Mutations in a minibinder directed at a DUF1488 family protein

The target is a DUF1488 family protein from Paraburkholderia tropica, with the sequence: MLISFPADPLPQVNRRVLSFYVLVDSVDIVCEISFEALEDHFGVNTRSGQSVVDAFHAHREEFASLVGHTVSHRLHGRRCQIFSRDIVYARAERHA

The starting design is a 73-residue minibinder: MSVEEQLQEFIADLREVKASGDREEYRRVLEKHEDIVEYISEPNPEFDEVAEGLDPAAVSTLIEMQEFLLAEQ

Here is the predicted structure of the unmutated complex.
């Protein structure tokens, strides 16, 4: 499985959701993660959309790993919604 | 009440439950918002157990689902 982040579209914030785009084996997928999960697991300051986008770029490697662990069971069409339990699971797998 | 307002109320109630850890409050909140719970449970069988236990991850998952739904409005 090859995971990469395309140059565009750029990550976007709508209400309390961060959307970002990923190429998974050359297939274009939109991933979404809520501010609740970002606050709880990444300590992201969610006061502004820009601070969330900046935090995404700061954590790019972990987001790539997270997508790799999650897409197989969260993909609905071309949309992948990531929940806190997925973050916990992905981090726990690296523990082994 | 609009769908948006209903989702925002559910999120607020869930955040109070998350902070308190009170199982009875969790049950009351799920009962109060049972129409939303039923709507999200049908396509997500993995969430069927949310109402039976106070698990911080389960409460967070519900909040996150409402945040996703709210962003679609």
């Amino acid at each position: 499985m090859l995971i990469s982040f395309p140059a565009d579209p750029l990550p976007q914030v709508n209400r309390r959701v961060l959307s970002f785009y990923v190429l998974v084996d050359s297939v274009d997928i939109v991933c979404e993660i809520s501010f609740e999960a970002l606050e709880d697991h990444f300590g992201v300051n969610t006061r502004s959309g820009q601070s969330v986008v900046d935090a995404f770029h700061a954590h790019r490697e972990e987001f790539a790993s997270l997508v790799g662990h999650t897409v197989s069971h969260r993909l609905h069409g071309r949309r992948c919604q990531i929940f806190s339990r997925d973050i916990v699971y992905a981090r726990a797998e690296r523990h082994a | 009440m609009s769908v948006e307002e209903q989702l925002q109320e559910f999120i607020a109630d869930l955040r109070e439950v998350k902070a308190s850890g009170d199982r009875e409050e969790y049950r009351r909140v799920l009962e109060k918002h049972e129409d939303i719970v039923e709507y999200i449970s049908e396509p997500n069988p993995e969430f069927d157990e949310v109402a039976e236990g106070l698990d911080p991850a389960a409460v967070s998952t519900l909040i996150e689902m409402q945040e996703f739904l709210l962003a679609e409005q």

All structures and binding effects described here come from computation, and none has been measured.

The first mutant has phenylalanine in place of Tyr26, glutamine in place of Pro43 and valine in place of Ala57, and its predicted binding is stronger than that of the starting design. Positions 26 and 43, in the binder's second helix, make no lasting target contact before or after. Ala57, in the fourth helix, has none either, but valine reaches target Ser84, Arg85 and Val88, and binder Glu64 gains a hydrogen bond to the backbone of target Ala37. The added nonpolar packing is a plausible cause, although it is not tested alone. This mutant becomes the working design.

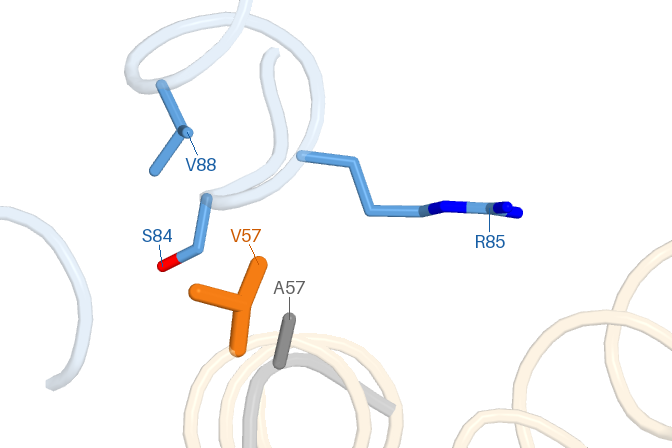
Valine in place of Ala57 beside target Ser84, Arg85 and Val88, with the old side chain gray, the new one orange and target residues blue. These views use one predicted model apiece and draw its polar contacts as dashes; the text counts only contacts that most of the models share.

With glutamate in place of Val57 and phenylalanine in place of Ile63, predicted binding is much weaker. The mutant cannot be placed reliably on the target, so only the old contacts offer clues. Glutamate would bring a charge next to target Val88, and a rigid ring may not fit where Ile63 rests against target Glu36.

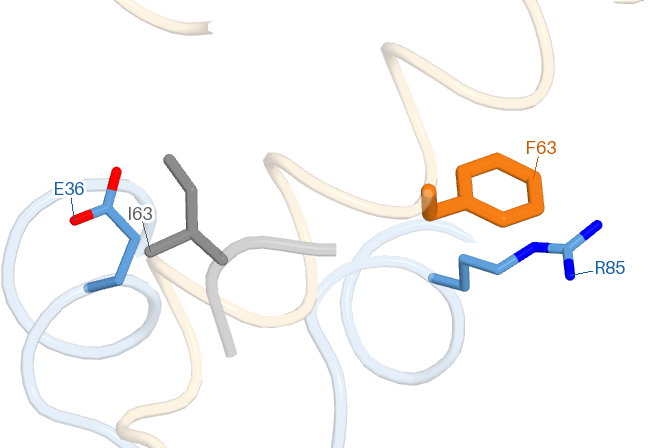
Phenylalanine in place of Ile63, overlaid on the working design's pose, with target Glu36 and Arg85.

Tryptophan in place of Thr61 and histidine in place of Ala71 have a strongly negative predicted effect. No dependable complex emerges. In the working design, Thr61 lies against target Phe83 and Arg85 and hydrogen-bonds to the latter's backbone, while Ala71 touches target Val17. These small residues may occupy spaces too tight for aromatic rings.

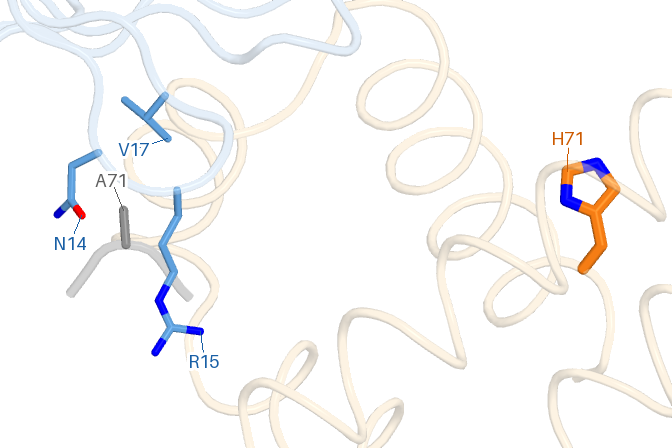
Histidine in place of Ala71, superimposed on the working design's pose, with target Asn14, Arg15 and Val17.

The next mutant carries glutamine in place of binder Arg15 and arginine in place of Glu67, and predicted binding is far weaker. Its position on the target is uncertain. Binder Arg15 ordinarily forms a salt bridge with target Glu36, and Glu67 forms one with target Arg16. Neutralizing one charge and reversing the other probably undoes this complementary arrangement.

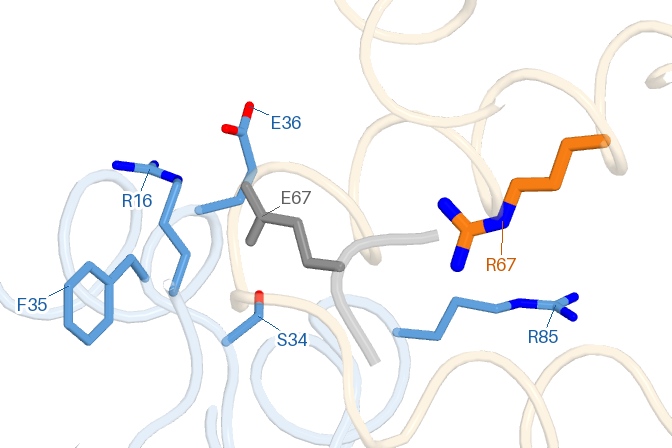
Arginine in place of Glu67, overlaid on the working design's pose, with target Arg16, Ser34, Phe35 and Glu36.

For histidine in place of Ser60 and tryptophan in place of Phe68, the predicted effect is large and negative. The binding mode is unresolved. Ser60 had hydrogen-bonded to target Asp40, and Phe68 had covered a patch formed by target Val17, Glu32, Ile33, Ser34, Gln81 and Phe83. Tryptophan preserves aromatic character, but either enlarged side chain could crowd the interface.

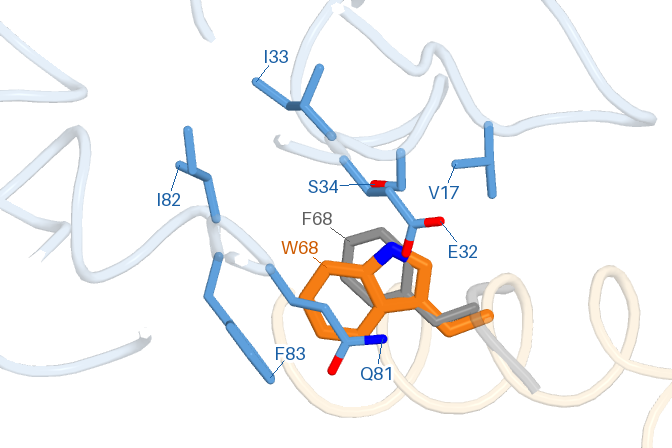
Tryptophan in place of Phe68, with target Val17, Glu32 to Ser34 and Gln81 to Phe83.

Tryptophan in place of Val57, threonine in place of Ala71 and tyrosine in place of Glu72 make predicted binding weaker. Trp57 loses valine's packing, and Thr71 still touches target Val17 but gives up the backbone hydrogen bond to target Asn14. Tyr72 exchanges a salt bridge with target Arg79 for hydrogen bonds to that residue and target Glu32. Binder Thr61, Glu64 and Glu67 also lose hydrogen bonds, though Glu67 gains another, suggesting that the helix sits less well.

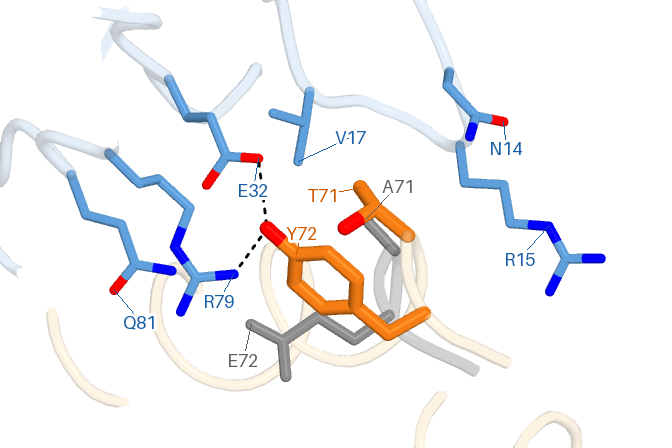
Threonine in place of Ala71 and tyrosine in place of Glu72, with target Asn14, Val17, Glu32 and Arg79.

With glutamate in place of Thr61 and serine in place of Phe68, the predicted effect is strongly negative. The binder adopts a different pose. Glu61 meets target Ser34, Glu36, Phe83 and Ser84, much as Glu64 did, and lies near the like charge of target Asp40. Ser68 takes over Ala71's former partners, target Asn14 and Val17. The helix thus appears to slip by about a turn, perhaps because the phenyl ring no longer holds it in register.

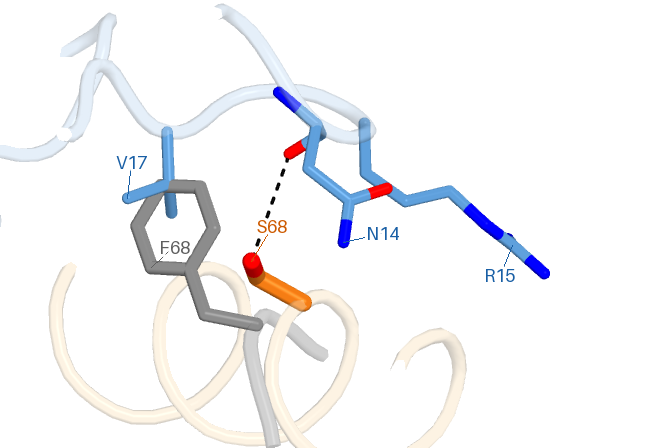
Serine in place of Phe68, with the earlier binder overlaid on the new pose beside target Asn14, Arg15 and Val17.

Predicted binding is much weaker with serine in place of Glu64 and aspartate in place of Glu67. Ser64 hydrogen-bonds to target Ser34 and touches Phe83, but loses the hydrogen bonds to target Ser84 and Ala37. Asp67 keeps only its packing against target Ser34, without the salt bridge to target Arg16. Since aspartate retains the charge, side-chain reach seems to matter here.

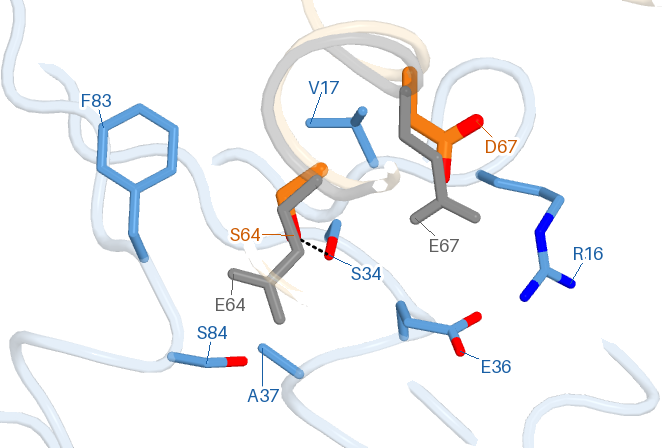
Serine in place of Glu64 and aspartate in place of Glu67, with target Arg16, Ser34, Ala37, Phe83 and Ser84.

Serine in place of Glu4 and serine in place of Gly53 have a positive predicted effect. Ser4 gives up a salt bridge and only grazes target Arg15. Ser53, in the third helix, hydrogen-bonds to target Arg85, where glycine had no stable contact. The gain may reflect that bond or the replacement of a flexible glycine within a helix, but the two mutations are not separated. Both join the working design.

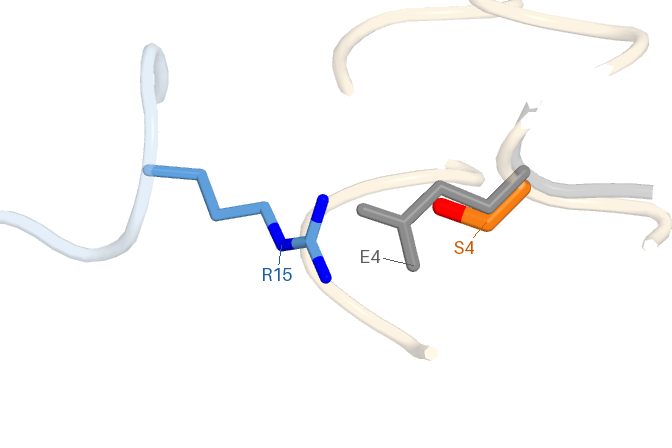
Serine in place of Glu4, beside target Arg15.

A mutant with leucine in place of Phe10, serine in place of Glu49 and phenylalanine in place of Ile63 shows far weaker predicted binding. It has no trustworthy placement. Phe10 had no regular target contact, whereas Glu49 formed a salt bridge with target Arg85. Phenylalanine at position 63 again accompanies a large loss, which suggests, without proving, a poor fit beside target Glu36.

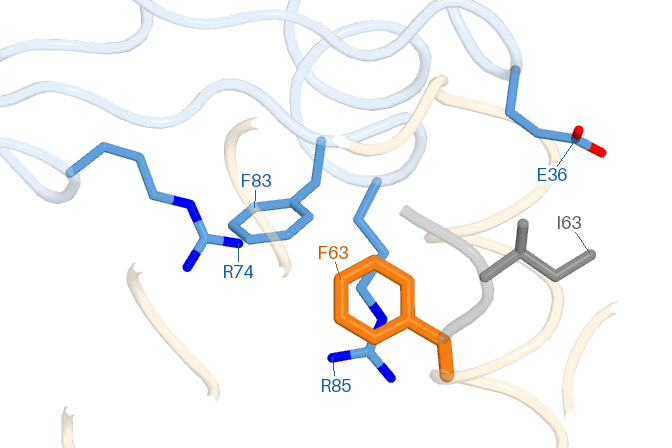
Phenylalanine in place of Ile63, set on the working design's pose, with target Glu36, Arg74, Phe83 and Arg85.

Aspartate in place of Glu49, with valine in place of both Glu64 and Glu67, has a large negative predicted effect. No convincing complex is found. Valine side chains cannot reproduce Glu64's hydrogen bonds to target Ser84, or Glu67's polar contacts with target Arg16, Ser34 and Glu36. This region probably needs polar partners, and the shorter Asp49 may also reach target Arg85 less easily.

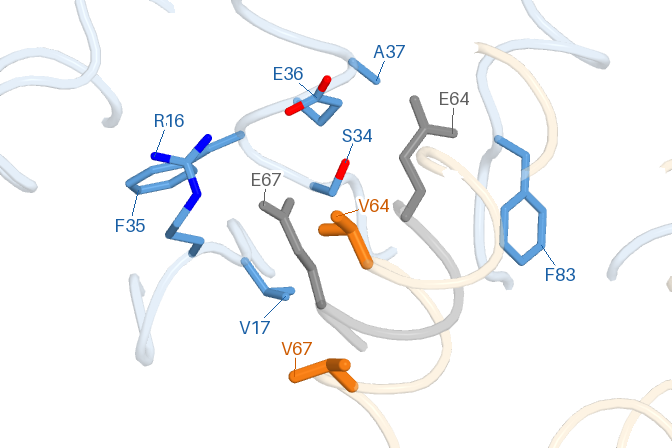
Valine in place of Glu64 and Glu67, overlaid on the working design's pose, with target Arg16, Ser34, Glu36 and Phe83.

With leucine in place of Phe68 and methionine in place of Leu70, predicted binding becomes much weaker. Leu68 stays on the same patch but no longer touches target Ile33, while Met70 keeps the backbone hydrogen bond to target Arg15. Binder Glu49 loses its salt bridge, and Glu64 comes near the like charge of target Asp40. Leucine may fill the patch less well than a flat ring, though these modest changes do not fully explain so large a loss.

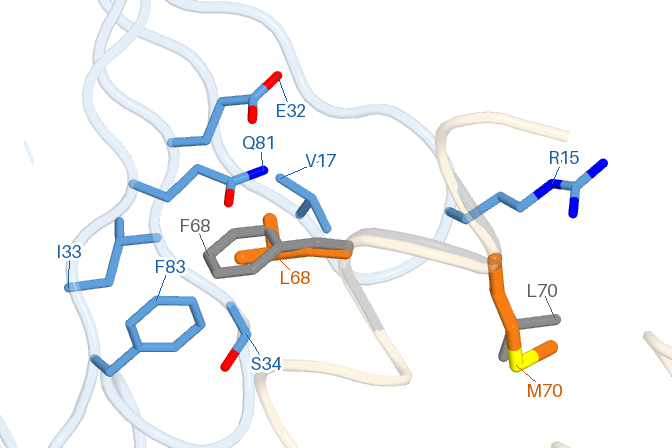
Leucine in place of Phe68 and methionine in place of Leu70, with target Arg15, Val17, Ile33 and Phe83.

The predicted effect of tyrosine in place of Glu46, phenylalanine in place of Thr61 and leucine in place of Ile63 is strongly negative. The mutant's orientation cannot be established. Tyrosine cannot maintain Glu46's salt bridges with target Arg74 and Arg85, and phenylalanine lacks threonine's hydroxyl. As with tryptophan earlier, bulk at position 61 may contribute.

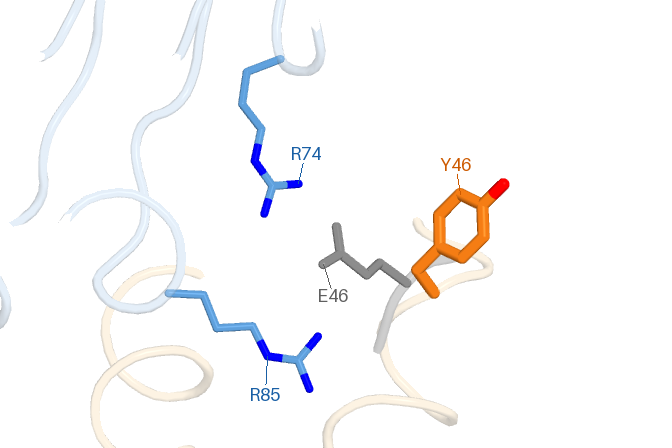
Tyrosine in place of Glu46, superimposed on the working design's pose, with target Arg74 and Arg85.

Serine in place of Glu49, methionine in place of Phe68 and alanine in place of Glu72 give weaker predicted binding. Met68 retains all of phenylalanine's partners, including target Ile33, which may be why the loss is milder than in the Leu68 mutant. However, the salt bridges from position 49 to target Arg85 and from position 72 to target Arg79 disappear, so methionine's own cost is unknown.

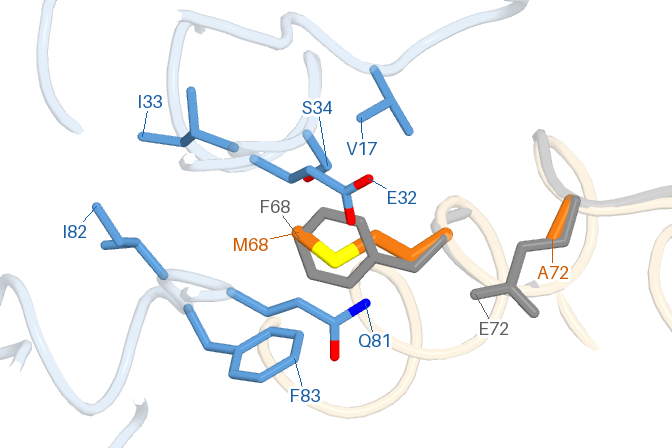
Methionine in place of Phe68 and alanine in place of Glu72, with target Val17, Glu32, Ile33, Gln81 and Phe83.

Threonine in place of Glu64 and histidine in place of Phe68 leave predicted binding far weaker. The model settles on no reliable arrangement. Threonine is probably too short to preserve the hydrogen bonds to target Ser84, and polar histidine may be a poor partner for target Val17, Ile33 and Phe83.

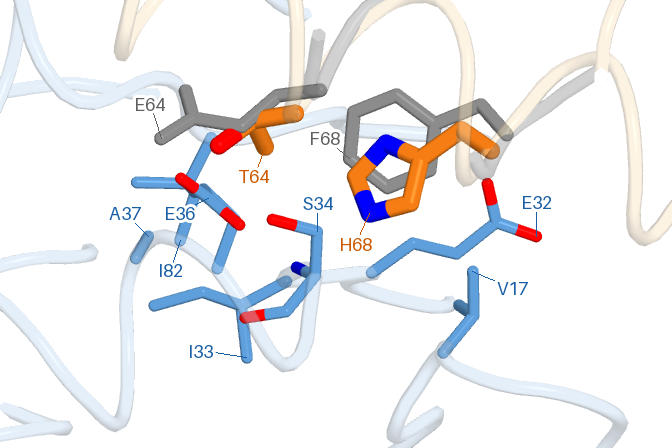
Threonine in place of Glu64 and histidine in place of Phe68, set on the working design's pose, with target Val17, Ile33, Ser34 and Glu36.

With glutamate in place of Ser4, asparagine in place of Gln8 and alanine in place of Ser53, predicted binding is essentially unchanged, and the working design is retained. Glu4 restores the salt bridge to target Arg15, Asn8 loses a glancing contact with it, and Ala53 gives up the hydrogen bond to target Arg85. These changes may cancel. Alternatively, the earlier gain may owe more to removing glycine than to any particular contact.

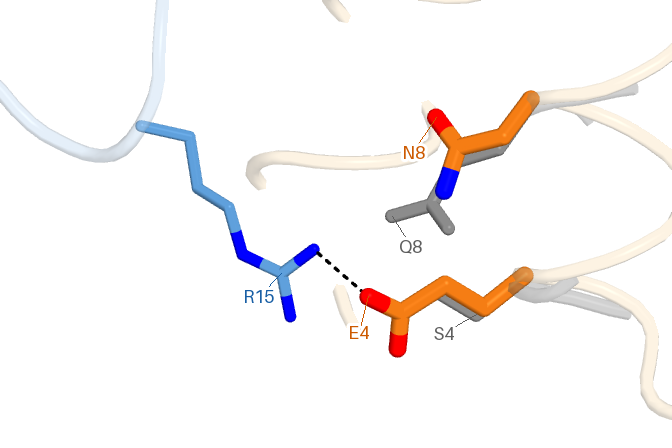
Glutamate in place of Ser4 and asparagine in place of Gln8, beside target Arg15.

Asparagine in place of binder Arg15, glutamine in place of Glu67 and tryptophan in place of Phe68 have a strongly negative predicted effect. The bound geometry is undetermined. Neutral amides cannot sustain the salt bridges to target Glu36 and Arg16, and tryptophan may again be too large for the patch that phenylalanine covers.

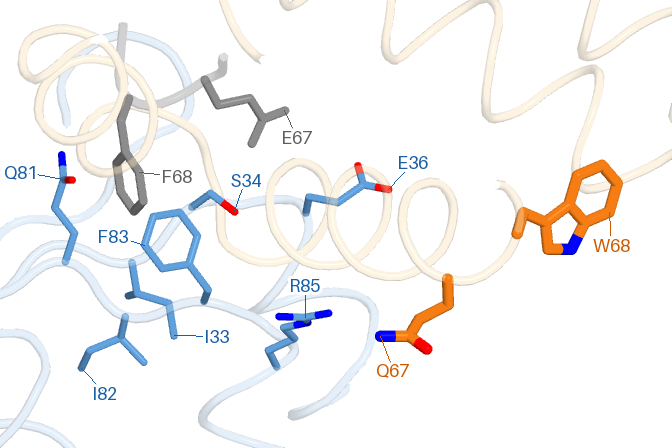
Tryptophan in place of Phe68 and glutamine in place of Glu67, overlaid on the working design's pose, with target Ile33, Ser34, Glu36 and Phe83.

The best design overall carries Ser4, Phe26, Gln43, Ser53 and Val57. Its interface is modelled with confidence, and its predicted binding is much stronger than at the start. Its sequence is: MSVSEQLQEFIADLREVKASGDREEFRRVLEKHEDIVEYISEQNPEFDEVAESLDPVAVSTLIEMQEFLLAEQ

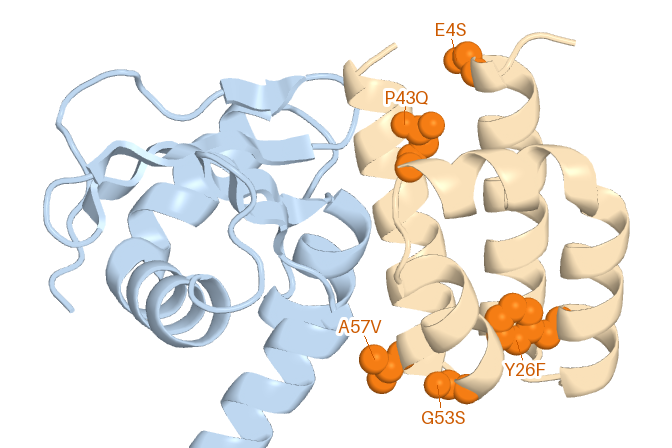
The final complex, with the target pale blue, the binder pale orange and side chains that differ from the start as orange spheres.

For this target, the predictions favor an interface carried by the binder's fourth helix, although every preference is inferred from combined mutations. Phenylalanine suits position 68, over target Val17, Ile33 and Phe83. Glutamates suit positions 64 and 67, with the length and polarity to reach target Ser84 and Arg16, respectively. Around them, the favored side chains are modest in size: valine at 57 against target Val88, serine at 60, threonine at 61, isoleucine at 63 and alanine at 71.

At the margins, the predictions favor complementary charges, with binder Glu46, Glu49 and Glu72 facing target Arg74, Arg85 and Arg79, and binder Arg15 and Lys18 facing the acidic pair of target Glu36 and Asp40. Serine or alanine appears acceptable at position 53, and the salt bridge from position 4 seems dispensable. They disfavor shortening the central glutamates or removing their charge, replacing Phe68, and introducing aromatic rings at the compact positions along the fourth helix.